The binder covered a largely helical surface of the Hpt domain protein from Rhodobacterales, where leucine, isoleucine, valine and phenylalanine side chains lay among numerous acidic residues.

Target sequence: MIDWPRVAELRDEIGVTEFDEVVPLFLQEVEATIADLPLRLHSAPETEAALHSLRGSALNLGFSAFAAICDDYEKTASAGDTAGIDMTLIAGLYEQSREAFLRDLPNQIAA

Starting minibinder, 67 residues: MSPFERLMAKPDLSLADFLNFIADFREEGRDLDRALGGKGKEEMAAFKAETRRQYKALLKRLKELKQ

Predicted complex (target, then binder):
Amino acid sequence: MIDWPRVAELRDEIGVTEFDEVVPLFLQEVEATIADLPLRLHSAPETEAALHSLRGSALNLGFSAFAAICDDYEKTASAGDTAGIDMTLIAGLYEQSREAFLRDLPNQIAA
Amino acid sequence: MSPFERLMAKPDLSLADFLNFIADFREEGRDLDRALGGKGKEEMAAFKAETRRQYKALLKRLKELKQ
């Protein structure tokens, strides 16, 4: 669900202070994008763009399971199909990933 | 104009833009490391130092725009 080696790599790449600033911005942005996504489903290009940004964000924070579903739906939207996008699945998998991430983050990267 | 310069000039820079940039540079770093056959330690260190400088600048701008 969470790729903790990748989380550690991001922290090393951008720095400890910057990482601590990115985490709340990431959660806020992803949640806002998910909340807004149902309104964008009328437009395949807008849906594709939103899912592309979610996938990139998810990979950076090691949300590997969430990133995989974003990638699948990005491909579907790229083909012009947004009707098959399951918003309940997206929101649910994100919430599971968020809970696991926040619960374990202090133990995984705190020395 | 570099991708970094494009994003710094973007009036509506978003967190998504920033994180996508990080993802793209991560892939570029993997490609560079592969091209060097894992032997270009100084080149990889220089690449990482420059990308960190760019991350700091973009993050600072993103925080300024969110205010």

At the start, binder helix 2 set Leu15, Phe18 and Ile22 against the target's hydrophobic residues, and Leu19 against target Ser57 and Asn60. Helix 3 ran along the target from Asp12 to Leu25. All structures and all effects of sequence changes were computed, not measured. Each design was made from, and compared with, the best one so far, called the baseline.

Introduced together, Ile22 to Ala and Phe25 to Thr improved the predicted affinity. In helix 2, Ile22 had rested against target Leu10 and Ile14, whereas alanine only grazed Arg6 and Asn60. Binder position 25 made no lasting contact in either form. The binder shifted, bringing its Phe18 onto target Ile14 and Phe26 and its Ala16 onto Glu29. Reduced bulk may have let the helix reseat, although neither replacement was tested alone. Both were carried forward.

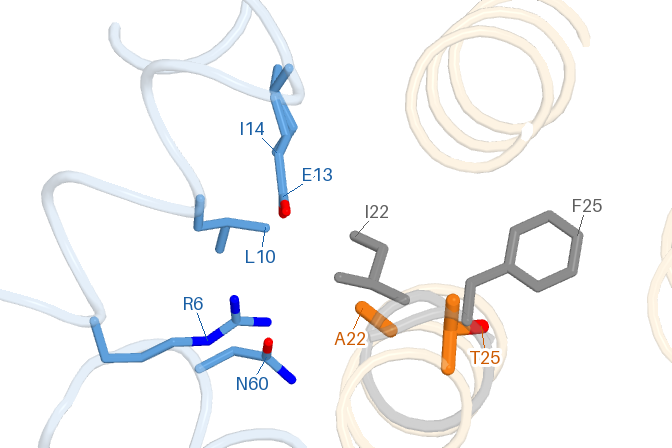
Ile22 to Ala and Phe25 to Thr, with old side chains gray, new ones orange, and target Arg6, Leu10, Ile14 and Asn60 blue. Each close-up shows one of several predicted models, with close polar atoms joined by dashes; only those that persist from model to model count as bonds in the text.

For the Lys63 to Tyr variant, the modelled strength of binding stayed about the same. Lys63, in helix 3, had formed salt bridges with target Glu18 and Glu21, while tyrosine found no stable partner. Those bridges therefore appeared dispensable. The baseline was kept.

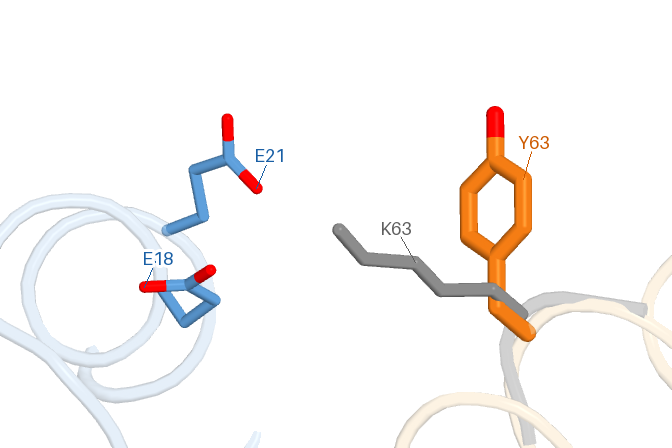
Lys63 to Tyr, with target Glu18 and Glu21.

Asn20 to Glu and Lys63 to Glu, applied together, yielded a binder predicted to be far looser. Asn20 had lain against target Ser53, but the variant could not be placed reliably. Glu63 may have been repelled by target Glu18 and Glu21, though its effect could not be separated from that of binder Glu20.

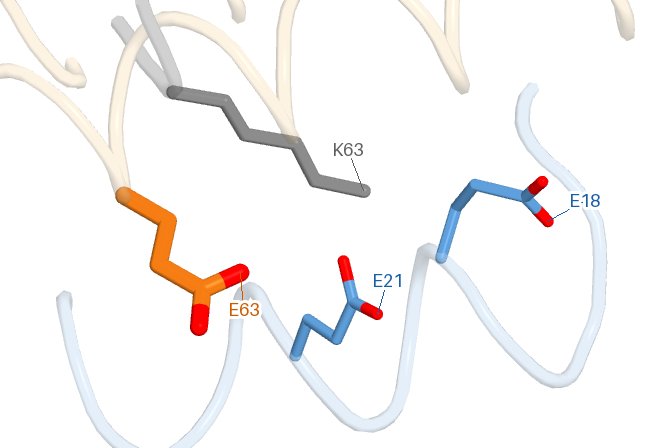
Lys63 to Glu, with target Glu18 and Glu21.

Leu19 to Ser was predicted to be strongly detrimental to binding. Leucine had packed against target Phe26, Ser57 and Asn60, with a backbone hydrogen bond to Asn60. Serine gave no dependable model of the complex, suggesting that a small polar side chain could not fill this site.

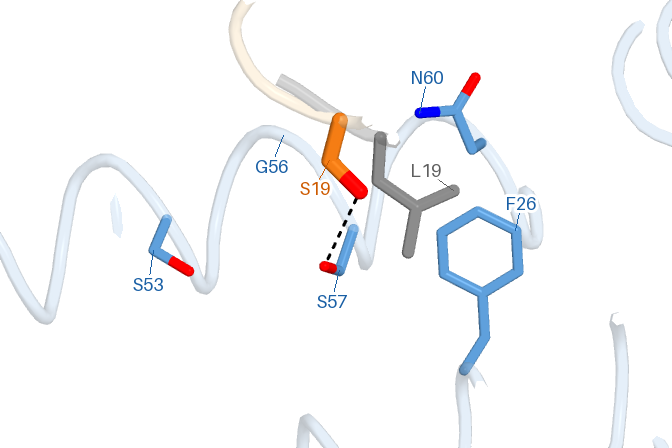
Leu19 to Ser, with target Phe26, Ser57 and Asn60.

Introduced into helix 3, Lys56 to Leu compromised the computed affinity. A hydrogen bond to the backbone of target Ile14 gave way to packing against that residue. Binder Phe18 also lost Ile14, and binder Arg52 lost a salt bridge to Asp12. The new hydrophobic contact apparently did not repay these losses.

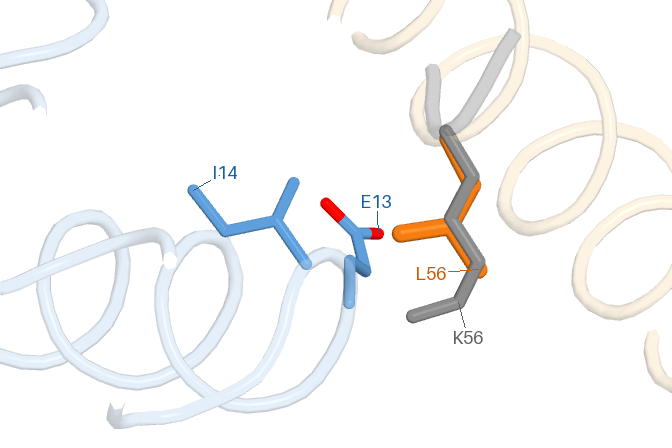
Lys56 to Leu, with target Glu13 and Ile14.

For the variant combining Ala16 to Lys with Ala22 to Ser, the predicted strength of binding shrank sharply. Ala16 had sat against target Glu29, and Ala22 had brushed Arg6 and Asn60. No reliable bound arrangement emerged, so the contacts could not show whether added bulk at one site or polarity at the other was responsible.

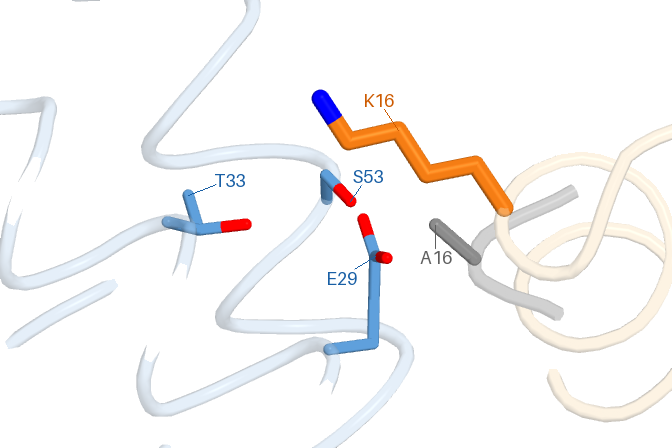
Ala16 to Lys, with target Glu29, Thr33 and Ser53.

Leu19 to Pro and Lys63 to Arg yielded a binder expected to be much looser, and its position on the target was uncertain. Arginine preserved the charge facing target Glu18 and Glu21. Proline, which distorts helices and would remove leucine's packing against target Phe26, was the likelier cause, although it was not tested alone.

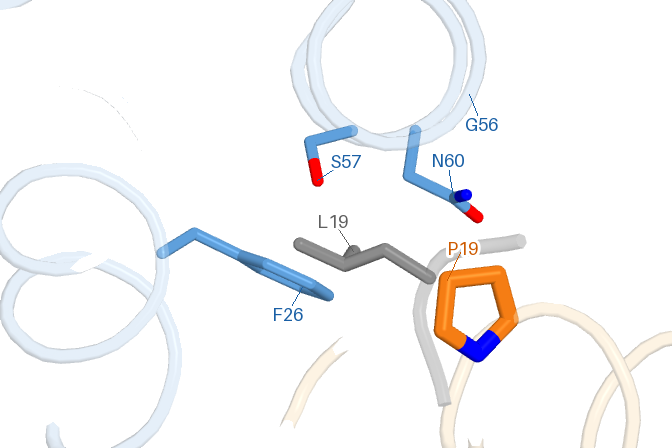
Leu19 to Pro, with target Phe26, Ser57 and Asn60.

Leu15 to Met with Leu19 to Tyr was predicted to be detrimental relative to the baseline. Methionine kept target Leu25 and reached Val22 and Glu29, while tyrosine kept Ser57 and Asn60 and reached Leu61. However, the binder moved, and its positions 15, 18 and 19 all lost target Phe26, which may have outweighed the gains.

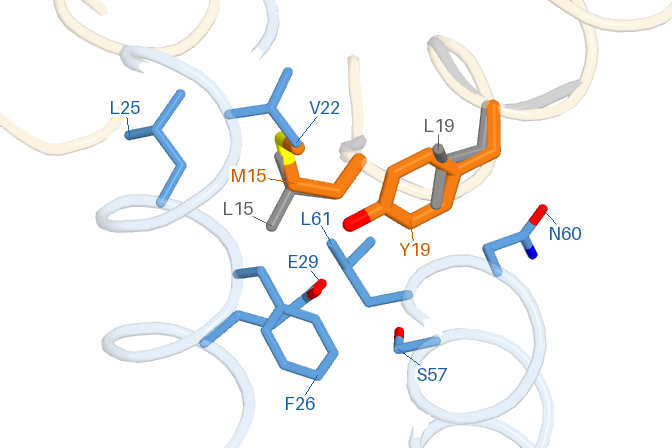
Leu15 to Met and Leu19 to Tyr, with the earlier binder superimposed on the new placement, beside target Leu25, Phe26, Asn60 and Leu61.

Introduced alone, Leu15 to Ile improved the modelled affinity. Isoleucine retained the packing against target Leu25 and Phe26 and added Glu29. Because it branches closer to the backbone, it may have fitted the same hydrophobic volume more snugly to this surface. This design became the baseline.

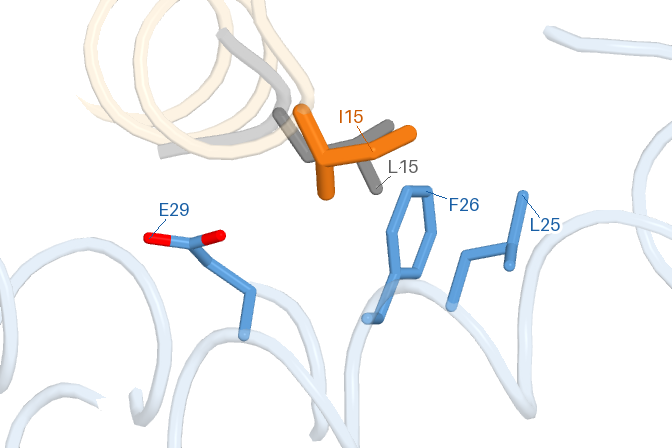
Leu15 to Ile, with target Leu25, Phe26 and Glu29.

For the Ala16 to Lys variant, the computed strength of binding shrank. Lysine lay against target Glu29, as alanine had, but formed no salt bridge despite its opposite charge. Binder Leu19 lost its packing with Asn60, and binder Arg26 its salt bridge to Glu9, suggesting that the longer side chain disturbed the seating of helix 2.

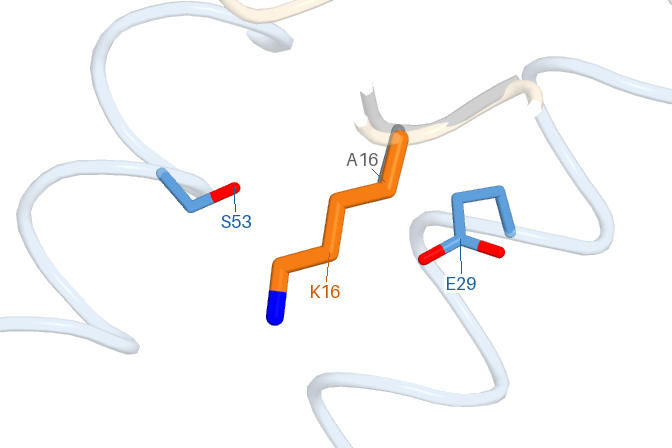
Ala16 to Lys, with target Glu29 and Ser53.

Asp24 to Ser and Leu62 to Ile, applied together, yielded a binder predicted to be tighter. Neither original residue had held a contact, and afterwards only Ile62 lightly touched the target, at Leu25. The binder shifted, and the backbones of its Ile15 and Ala16 formed hydrogen bonds to target Glu29. Removing a negative charge may have suited the acidic target, but the direct contacts did not explain the gain. Both replacements entered the baseline.

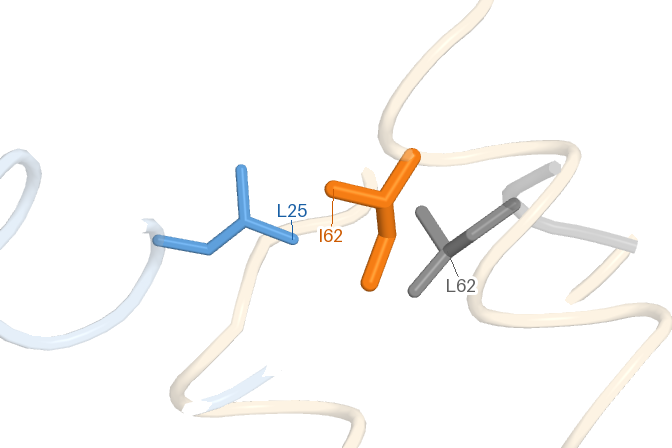
Leu62 to Ile, with target Leu25.

Tyr55 to Met was expected to be highly detrimental to binding. In helix 3, tyrosine had packed against target Glu13 and Ile14 and hydrogen-bonded to Glu13. Methionine kept only Ile14. New salt bridges from binder Arg26 and Arg30 did not compensate, suggesting that the site favored a ring bearing a hydrogen-bond donor.

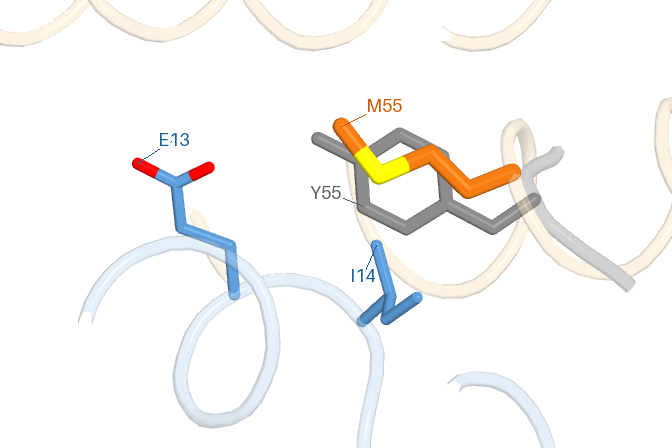
Tyr55 to Met, with target Glu13 and Ile14.

Introduced into the binder, Ser14 to Thr and Thr51 to Ala roughly conserved the predicted affinity. Thr14, in a loop, met target Glu29 more fully than serine had, while position 51 only skimmed target Glu13 before and after. Both sites seemed peripheral, and neither replacement was retained.

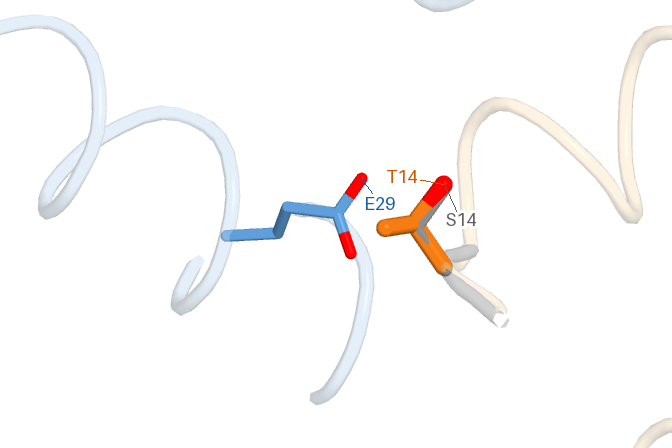
Ser14 to Thr, with target Glu29.

For the Leu59 to Tyr variant, the modelled strength of binding fell steeply. Tyrosine kept leucine's contacts with target Glu18 and Val22 and added a hydrogen bond to Glu21. However, the binder moved and lost the backbone hydrogen bonds to target Glu29. The bulky ring on helix 3 may have levered helix 2 out of position.

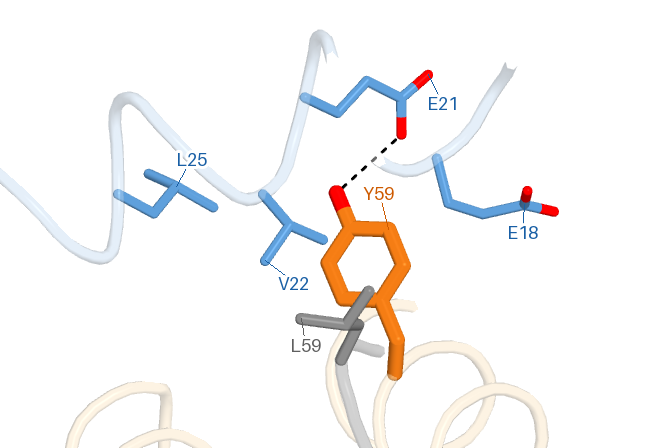
Leu59 to Tyr, with target Glu18, Glu21, Val22 and Leu25.

Ile15 to Leu and Arg52 to Lys yielded a binder computed to be far looser. In a shifted complex, position 15 lost target Val22 and Glu29. Lys52 formed a salt bridge with target Asp12 but lacked arginine's hydrogen bonds to the backbone of Asp12 and Glu13 and its packing against Ile14. Either replacement could have contributed, and leucine had already ranked below isoleucine at position 15.

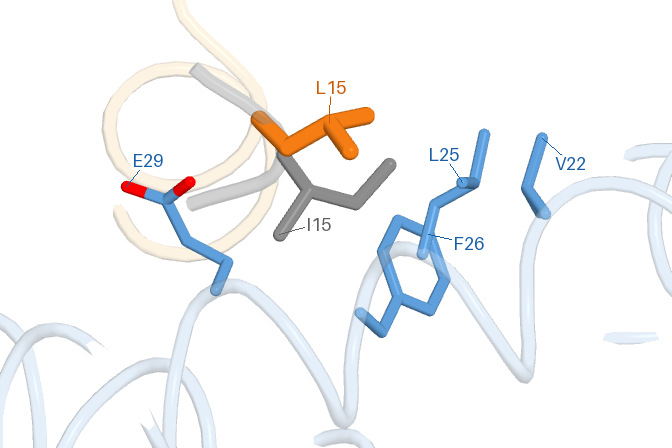
Ile15 to Leu, with target Val22, Leu25, Phe26 and Glu29.

Leu19 to Asn with Lys63 to Phe was predicted to be severely detrimental, and no trustworthy placement was obtained. Leu19 had contacted target Leu10, Phe26, Ser57 and Asn60, and Lys63 had paired with Glu21. Since an aromatic residue had earlier been tolerated at position 63, the polar asparagine was the more probable cause.

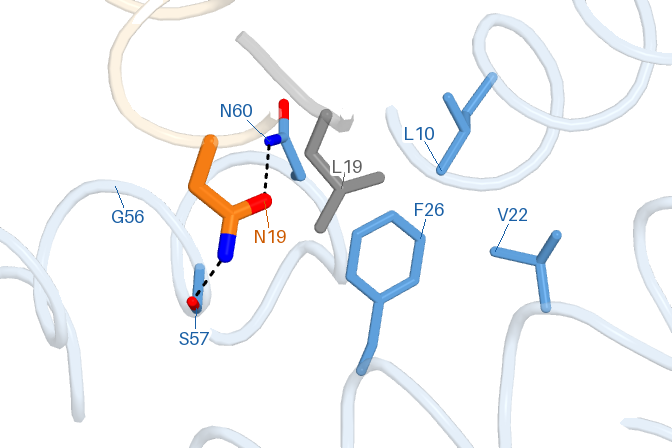
Leu19 to Asn, with target Leu10, Phe26, Ser57 and Asn60.

The best design overall carried Leu15 to Ile, Ile22 to Ala, Asp24 to Ser, Phe25 to Thr and Leu62 to Ile. Its predicted binding was far better than that of the start, and its interface was modelled with confidence.

Final sequence: MSPFERLMAKPDLSIADFLNFAASTREEGRDLDRALGGKGKEEMAAFKAETRRQYKALLKRIKELKQ

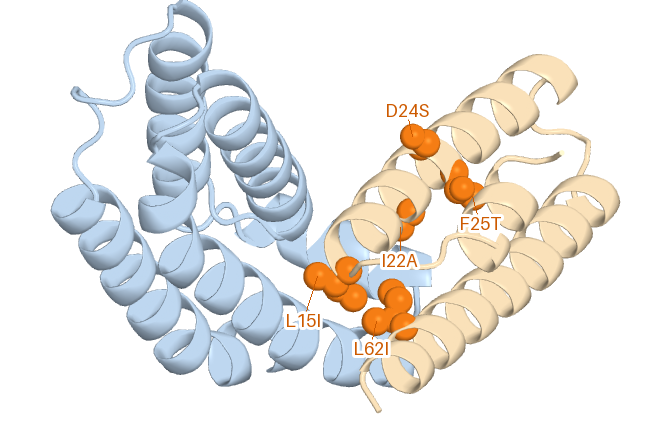
The final complex, with the target pale blue, the binder pale orange and side chains differing from the start as orange spheres.

Overall, the predictions favored medium-sized aliphatic side chains against the target's hydrophobic patch: binder Ile15 on Val22, Leu25 and Phe26, Leu19 on Leu10 and Phe26, and Leu59 on Val22. Binder Phe18 joined this packing but was never varied. They also favored alanine at position 16, where the binder's backbone met target Glu29, and, as pairs only, Ala22 with Thr25 and Ser24 with Ile62. Along the target's acidic stretch from Asp12 to Glu18, they preferred hydrogen-bond donors on the binder: Tyr55, Lys56 and possibly Arg52. Binder position 63 tolerated the loss of its charge. The replacements to avoid were serine at 19, lysine at 16, methionine at 55, leucine at 56 and a bulky ring at 59. Paired replacements also argued against proline, asparagine or tyrosine at 19 and added acids at 20 and 63.